The target is a copper chaperone from Flavobacteriaceae, or possibly one domain of it. The binding site spans a helix, neighbouring strands and loops, and the C-terminal tail.

Target sequence: MRTTFEFQPKKSGINERALLDKLHNLPNIWNTTLDMDNASISFEYLTTSDLEVVRRELHELGCSVINDTGRFDIPENHP

The starting binder is an antibody Fv: VH: QVQLQQPGAEVVKPGASVRLSCKASGYNATYYDINWVKQRPGQGLEWIGNIAFYSGKTNHNEKFKSKATLTADTSSSTAYMQLSSLTSDDSAVYYCARISSTFSDFAYWGQGTTLTVSS VL: DVQMTQSPASLSVSVGETVTITCRASENINDNLAWYQQKQGKSPQLLVYAASNLAAGVPSRFSGSGSGTQYSLKINSLQSEDFGSYYCQHYPPPTRTFGSGTKLEIK

Predicted complex (target, then binder):
Amino acid sequence: MRTTFEFQPKKSGINERALLDKLHNLPNIWNTTLDMDNASISFEYLTTSDLEVVRRELHELGCSVINDTGRFDIPENHP
Amino acid sequence: QVQLQQPGAEVVKPGASVRLSCKASGYNATYYDINWVKQRPGQGLEWIGNIAFYSGKTNHNEKFKSKATLTADTSSSTAYMQLSSLTSDDSAVYYCARISSTFSDFAYWGQGTTLTVSS
Amino acid sequence: DVQMTQSPASLSVSVGETVTITCRASENINDNLAWYQQKQGKSPQLLVYAASNLAAGVPSRFSGSGSGTQYSLKINSLQSEDFGSYYCQHYPPPTRTFGSGTKLEIK
Repeated sequence: MRTTFEFQPKKSGINERALLDKLHNLPNIWNTTLDMDNASISFEYLTTSDLEVVRRELHELGCSVINDTGRFDIPENHP
Repeated sequence: QVQLQQPGAEVVKPGASVRLSCKASGYNATYYDINWVKQRPGQGLEWIGNIAFYSGKTNHNEKFKSKATLTADTSSSTAYMQLSSLTSDDSAVYYCARISSTFSDFAYWGQGTTLTVSS
Repeated sequence: DVQMTQSPASLSVSVGETVTITCRASENINDNLAWYQQKQGKSPQLLVYAASNLAAGVPSRFSGSGSGTQYSLKINSLQSEDFGSYYCQHYPPPTRTFGSGTKLEIK
């Protein structure tokens, strides 16, 4: 499964390196992509509990998830 | 613009090893994995594996796990695939590819390297 | 392991005809399927992602459909530039599986 989380950074900004470090070290997360212009992150995951792990880790890095736009109920444009 | 640059051709002898390259440009290479795909003459596409530039983490199609070694050099934005113990079955076009920003499809492809293994 | 069965293996058709290519999966793949076009001597190009979404710049005569285990690529009013090979791809993390391909030849 693949999804996209839109997030709202805290006022102190985003540490891109810490974000990428975290997601690349999660065991059931692959193909992480980052779009800073749209404040979004996309990734492949194994189970729905992995989504909650990602949400929690983003929150701890100051990135509150505000929307999950990669799910099947909203078609996405391909670039 | 996103580009994946590959050499056009390589000719090698059976039993040797070769290292194929894929140079990424037009985007931040640390944000995306590079995927490798094999296509033998007149045949279909086979996924070999991928590598994450950021971490060096790899995944392989089990068929290619002992054949292909994937590495990446983040400073040059270049991914590498080393193929070992070459036989005529390894003669093929090898593509590198990158996923789109939002889905897992291969939106961007290199032009491919034609590898010829001949004595 | 999910097996992908693509049919037909080859097809000869005339310009203006409608063509349907199918991919069948051995289990539900939840629309995690793409379609690619490869013209002779060129790299593959994405046509369809997530089973039914057209990639940017792809003519509207192409459409993807299906769900669960059965998926199709349809080409309405075939043009001479549409000949080549077509591949489906299932992309379960962390792996990818291509279908065997369909060679489309124009009469």

Residues are numbered sequentially along each chain, not by an antibody convention. All structures and outcomes here come from a prediction model and may differ from real binding.

The first design combines heavy-chain Y54->R and S55->N with light-chain Y91->K and R96->Y. In CDR-H2, Y54 lies against target L20, D21 and H24 and hydrogen-bonds to D21, while S55 rests on H24. In CDR-L3, Y91 grazes target E44 and R96 forms a salt bridge with it. Predicted affinity decreases sharply. The model cannot place this antibody reliably, and no single change can be blamed.

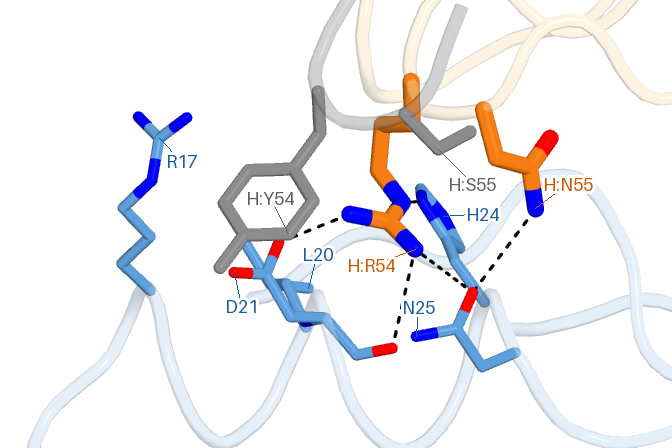
Heavy-chain Y54->R and S55->N near target L20, D21 and H24, with old side chains gray, new ones orange and target residues blue. Throughout, dashed lines are the polar contacts of just the one model drawn; only those that persist from model to model count as bonds in the text.

Light-chain R96->T alters only the salt-bridge partner of target E44. This design is far less likely to bind, by the model, and has no dependable pose. Threonine is short and neutral, so the loss probably reflects E44's need for a positive charge within reach.

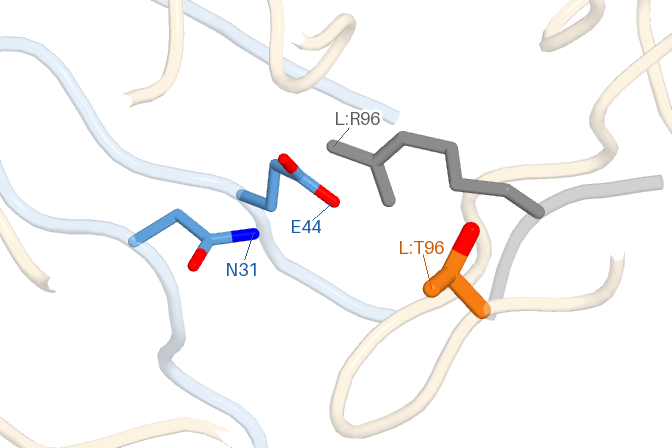
Light-chain R96->T near target N31 and E44.

In CDR-H1, heavy-chain T30->N and Y32->T replace a residue that brushes target H24 and a ring that covers target T33. The pair underperforms in silico and leaves the placement uncertain. Losing the ring may cost packing, though neither change is tested alone.

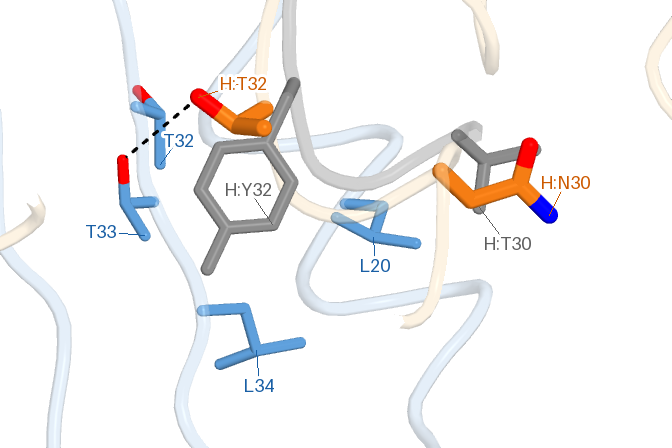
Heavy-chain T30->N and Y32->T near target L20, T33 and L34.

Heavy-chain D33->S and Y54->E change the residues lying against target N31 and the helix, respectively. The design is predicted to bind much worse, with no settled pose. Glutamate would put a negative charge beside target D21 and remove the ring from L20, a plausible but unisolated cause.

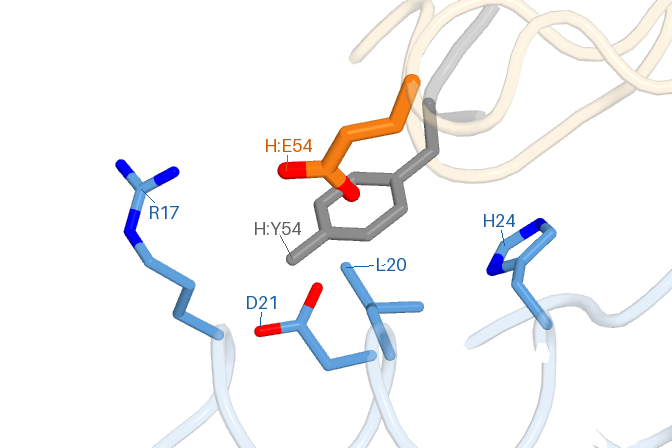
Heavy-chain Y54->E near target L20, D21 and H24.

Light-chain P94->R replaces a CDR-L3 proline that sits on target W30. Predicted affinity decreases steeply, and the model finds no convincing complex to explain why.

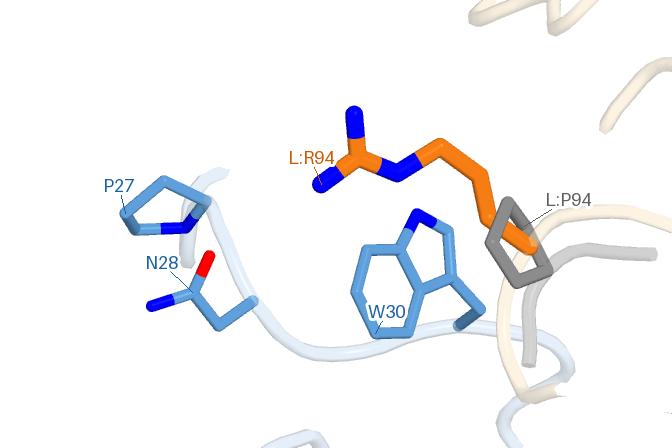
Light-chain P94->R near target P27, N28 and W30.

In CDR-H3, heavy-chain S104->Y replaces a serine that hydrogen-bonds to target E44. This design underperforms badly in silico and does not dock consistently. The bulky ring may not fit where the small hydroxyl group reaches E44.

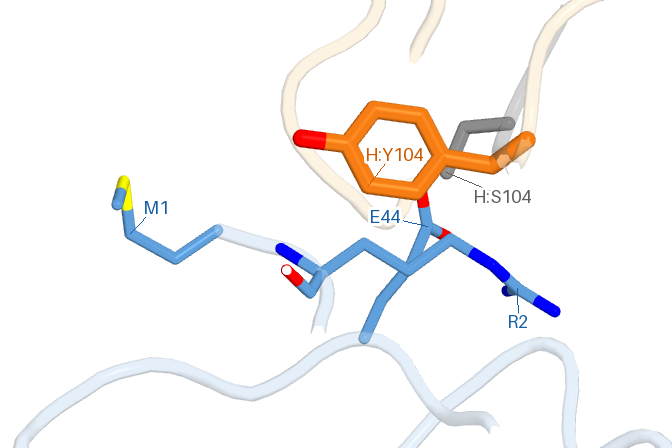
Heavy-chain S104->Y near target M1, R2 and E44.

Heavy-chain S101->Y enlarges a CDR-H3 residue that only skims target R2, T33 and S42. By the model, binding becomes much less likely. No trustworthy pose emerges, so the cause is unclear.

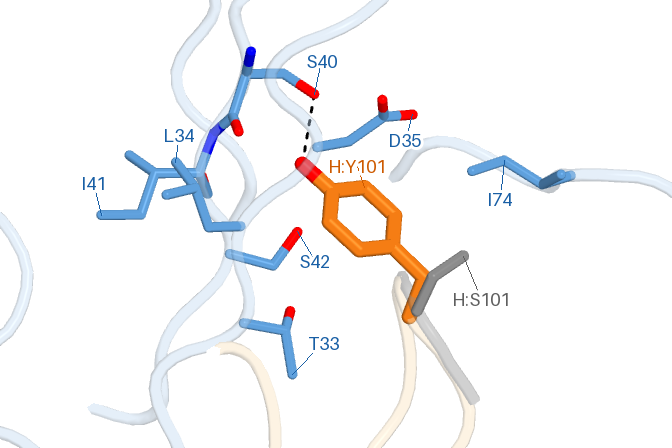
Heavy-chain S101->Y near target T33, D35, S40 and S42.

Light-chain Y49->N and P93->Y come together. Framework residue Y49 leans on H78 in the target's tail, and P93 lies against target W30 and E44. The result is predicted to bind far worse and lacks a clear pose. Either lost packing on the tail or crowding in CDR-L3 could be responsible.

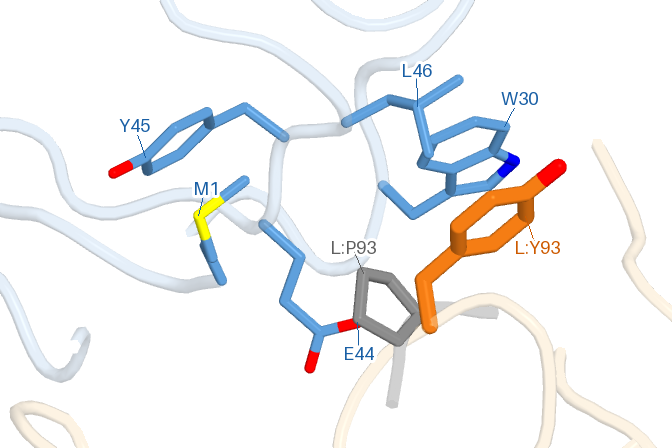
Light-chain P93->Y near target W30, E44 and Y45.

Another design makes heavy-chain A52->M, K57->V, F103->Y and A107->S. A52 grazes target H24, and K57 loosely meets H24, L26, I29 and W30. The F103 backbone hydrogen-bonds to target R2, while A107 has no lasting contact. Predicted affinity decreases greatly, and without a reliable complex the contacts offer no explanation.

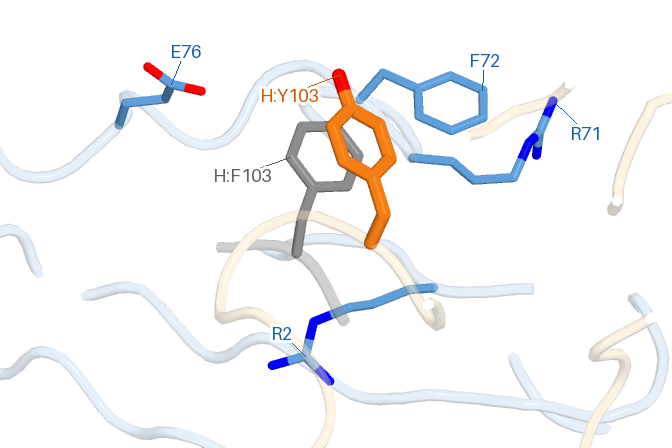
Heavy-chain F103->Y near target R2, R71 and F72.

Heavy-chain Y54->E returns alongside heavy-chain N59->D and S104->A and light-chain N30->Q. Y54 and S104 hydrogen-bond to target D21 and E44, whereas N59 and N30 merely brush target W30 and F72. The design strongly underperforms in silico, again without a defined pose. Removing both hydrogen-bonding side chains is a reasonable suspect.

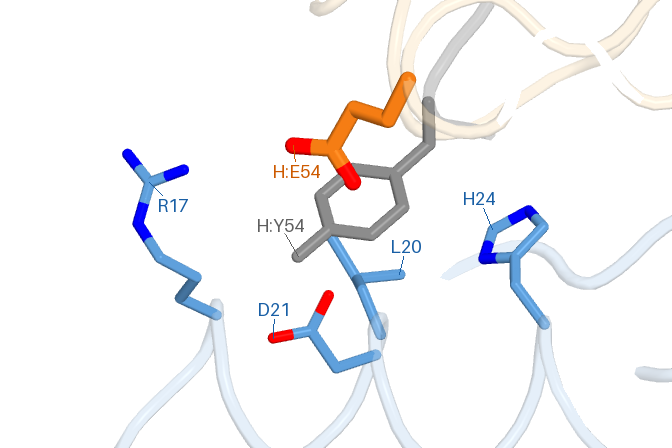
Heavy-chain Y54->E near target R17, L20, D21 and H24.

Heavy-chain A52->D and S104->K put charges in place of a light touch on target H24 and the hydrogen bond to target E44. This antibody is much less likely to bind, by the model, and its placement is unresolved. Lysine might seem a good partner for E44, but position 104 may require serine's combination of small size and a hydroxyl. A52->D could also contribute.

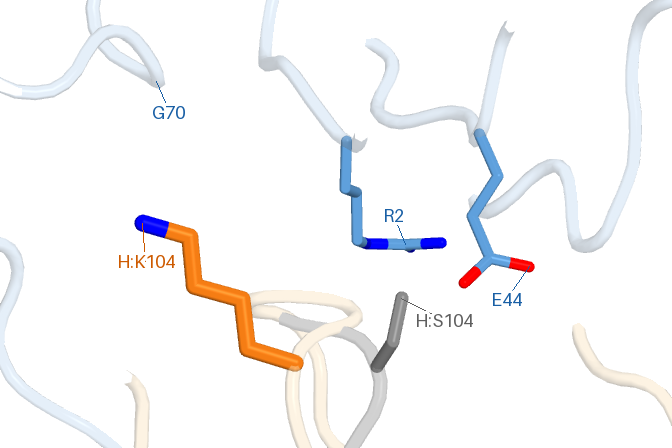
Heavy-chain S104->K near target R2 and E44.

Heavy-chain K57->R keeps the charge of a CDR-H2 residue only loosely touching target H24, L26, I29 and W30. The design is predicted to bind better and replaces the starting antibody as the best design so far. R57 hydrogen-bonds to the backbone of target L26 and I29 and packs against W30. Its broad guanidinium group probably bridges the loop's carbonyls better than lysine's single amine. Heavy-chain I99 also gains contact with target R2 and E44, while heavy-chain S55 leaves H24.

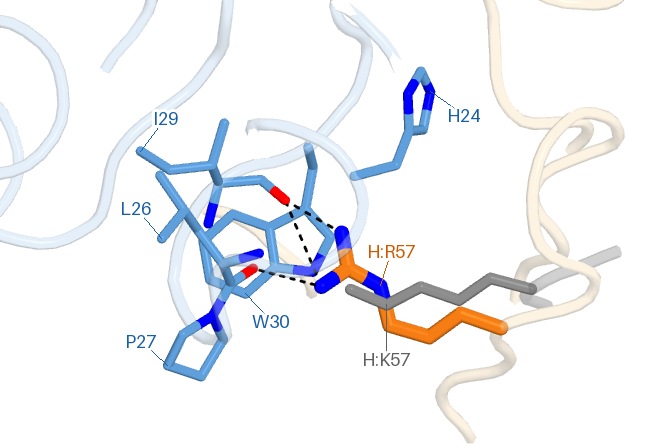
Heavy-chain K57->R near target L26, I29 and W30.

On that background comes heavy-chain S101->L, where the serine's backbone now hydrogen-bonds to target R2. Predicted affinity increases, and the change is kept. L101 retains that bond, adds a backbone bond to target T33, and packs against T33 and D35. The pose shifts, bringing heavy-chain Y31 from target L20 toward M36 and letting heavy-chain N50 bond to target N31. Leucine seems to cover strand surface that serine leaves open. Since tyrosine fared poorly here earlier, size alone is not the explanation.

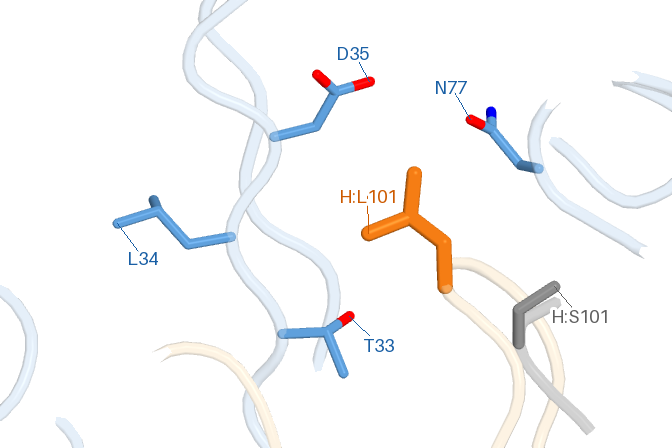
Heavy-chain S101->L near target T33, L34 and D35.

Light-chain N32->E, at a CDR-L1 position with no persistent contact, is paired with light-chain P94->R, at the proline on target W30. The pair outperforms the best design so far in silico, and both changes carry forward. E32 hydrogen-bonds to the backbone of target M1, while R94 stays on W30 and bonds to target E44 through its backbone. Arginine can donate a backbone hydrogen bond, which proline cannot. Yet P94->R alone was predicted to weaken the starting antibody, so its value probably depends on E32 or on the heavy-chain changes made since.

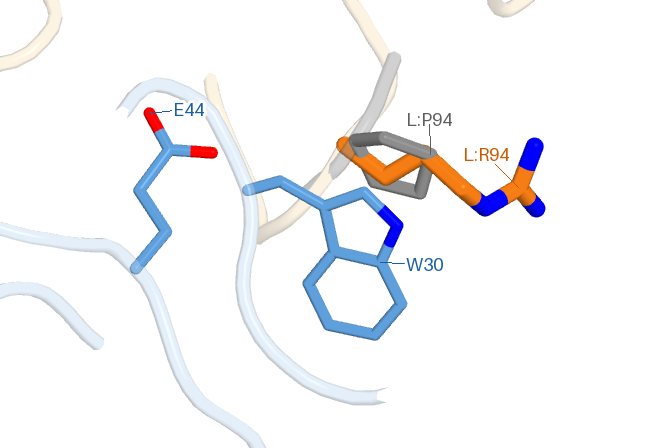
Light-chain P94->R near target W30 and E44.

Heavy-chain Y31->L, T102->K and Y108->L are combined with light-chain P93->R. Y31 hydrogen-bonds to target E16 and lies against L34 and M36. T102 meets target R2 and D73, Y108 rests on target P79, and P93 contacts target W30, Y45 and L46. The design is predicted to bind far worse, loses its reliable pose and is set aside. Leucine cannot supply Y31's hydroxyl, but every change here disturbs an existing contact.

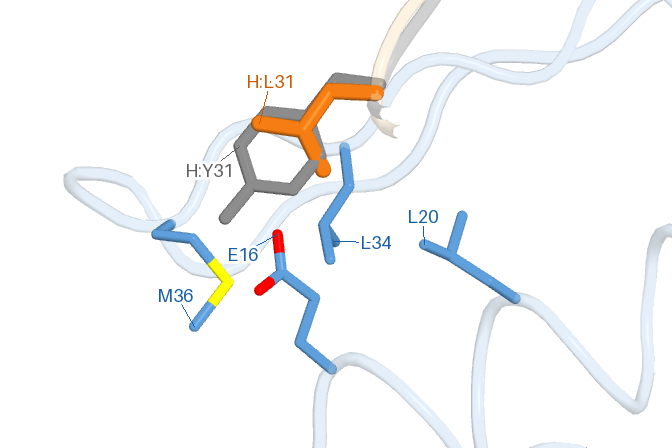
Heavy-chain Y31->L near target E16, L34 and M36.

Heavy-chain T30->L, L101->F and F103->E are tried with light-chain P92->M. T30 skims the target helix, L101 bonds to target R2 and T33 and rests on D35, and F103 lies against target F72, D73 and H78. P92 grazes target E44. By the model, this design is more likely to bind, and all its changes are kept.

F101 spreads across target T33 to D35 and S40 to S42, adding a backbone bond to S42. E103 forms a salt bridge with target R71, although it sits near the like-charged D73. M92 packs against target M1, R2 and E44, while L30 remains peripheral. Broader packing and the new charge pair probably help, but the credit cannot be divided. Phenylalanine's fit where tyrosine struggled may reflect the missing hydroxyl or the altered surroundings.

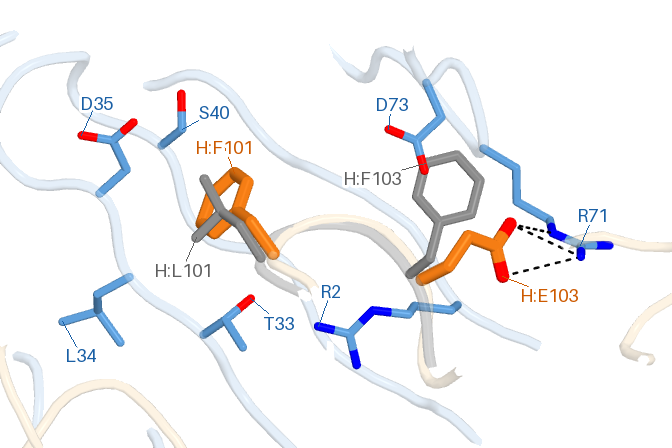
Heavy-chain L101->F and F103->E near target T33, D35, S40, R71 and D73.

This design is the best overall, with a confidently modelled interface and a predicted affinity far above that of the starting antibody: VH: QVQLQQPGAEVVKPGASVRLSCKASGYNALYYDINWVKQRPGQGLEWIGNIAFYSGRTNHNEKFKSKATLTADTSSSTAYMQLSSLTSDDSAVYYCARISFTESDFAYWGQGTTLTVSS VL: DVQMTQSPASLSVSVGETVTITCRASENINDELAWYQQKQGKSPQLLVYAASNLAAGVPSRFSGSGSGTQYSLKINSLQSEDFGSYYCQHYMPRTRTFGSGTKLEIK

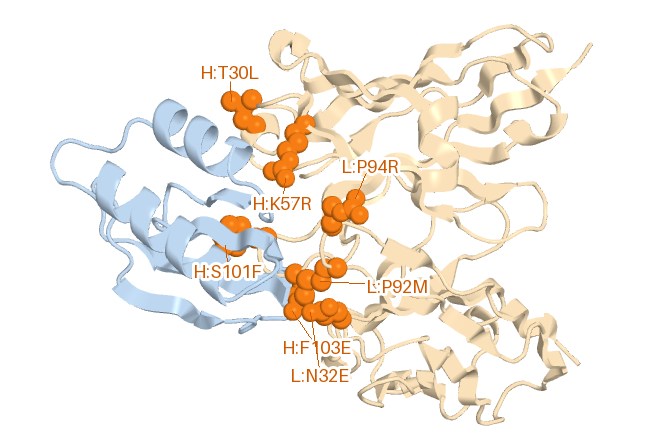
The final complex, with the target pale blue, the binder pale orange and side chains that differ from the start as orange spheres.

The predictions favor a binder that surrounds target E44 with arginine at light-chain 96 and serine at heavy-chain 104. They also favor arginine at heavy-chain 57 for the backbone of target L26 and I29, and leucine or phenylalanine at heavy-chain 101 for the strand surface around target T33 and D35. In the modelled complex, heavy-chain Y31, Y32 and Y54 cover the helix and adjacent strand, light-chain P93 and R94 meet target W30, and light-chain Y49 holds the tail. Light-chain E32, R94 and M92 and heavy-chain E103 are supported only in combination with other changes.

The predictions argue against removing the salt bridge to E44 or putting bulk at heavy-chain 104. Designs that replace those contacting tyrosines or light-chain P93 also fare poorly in silico, though always with other changes present. At heavy-chain 101 and light-chain 94, a side chain is best judged together with the rest of the interface.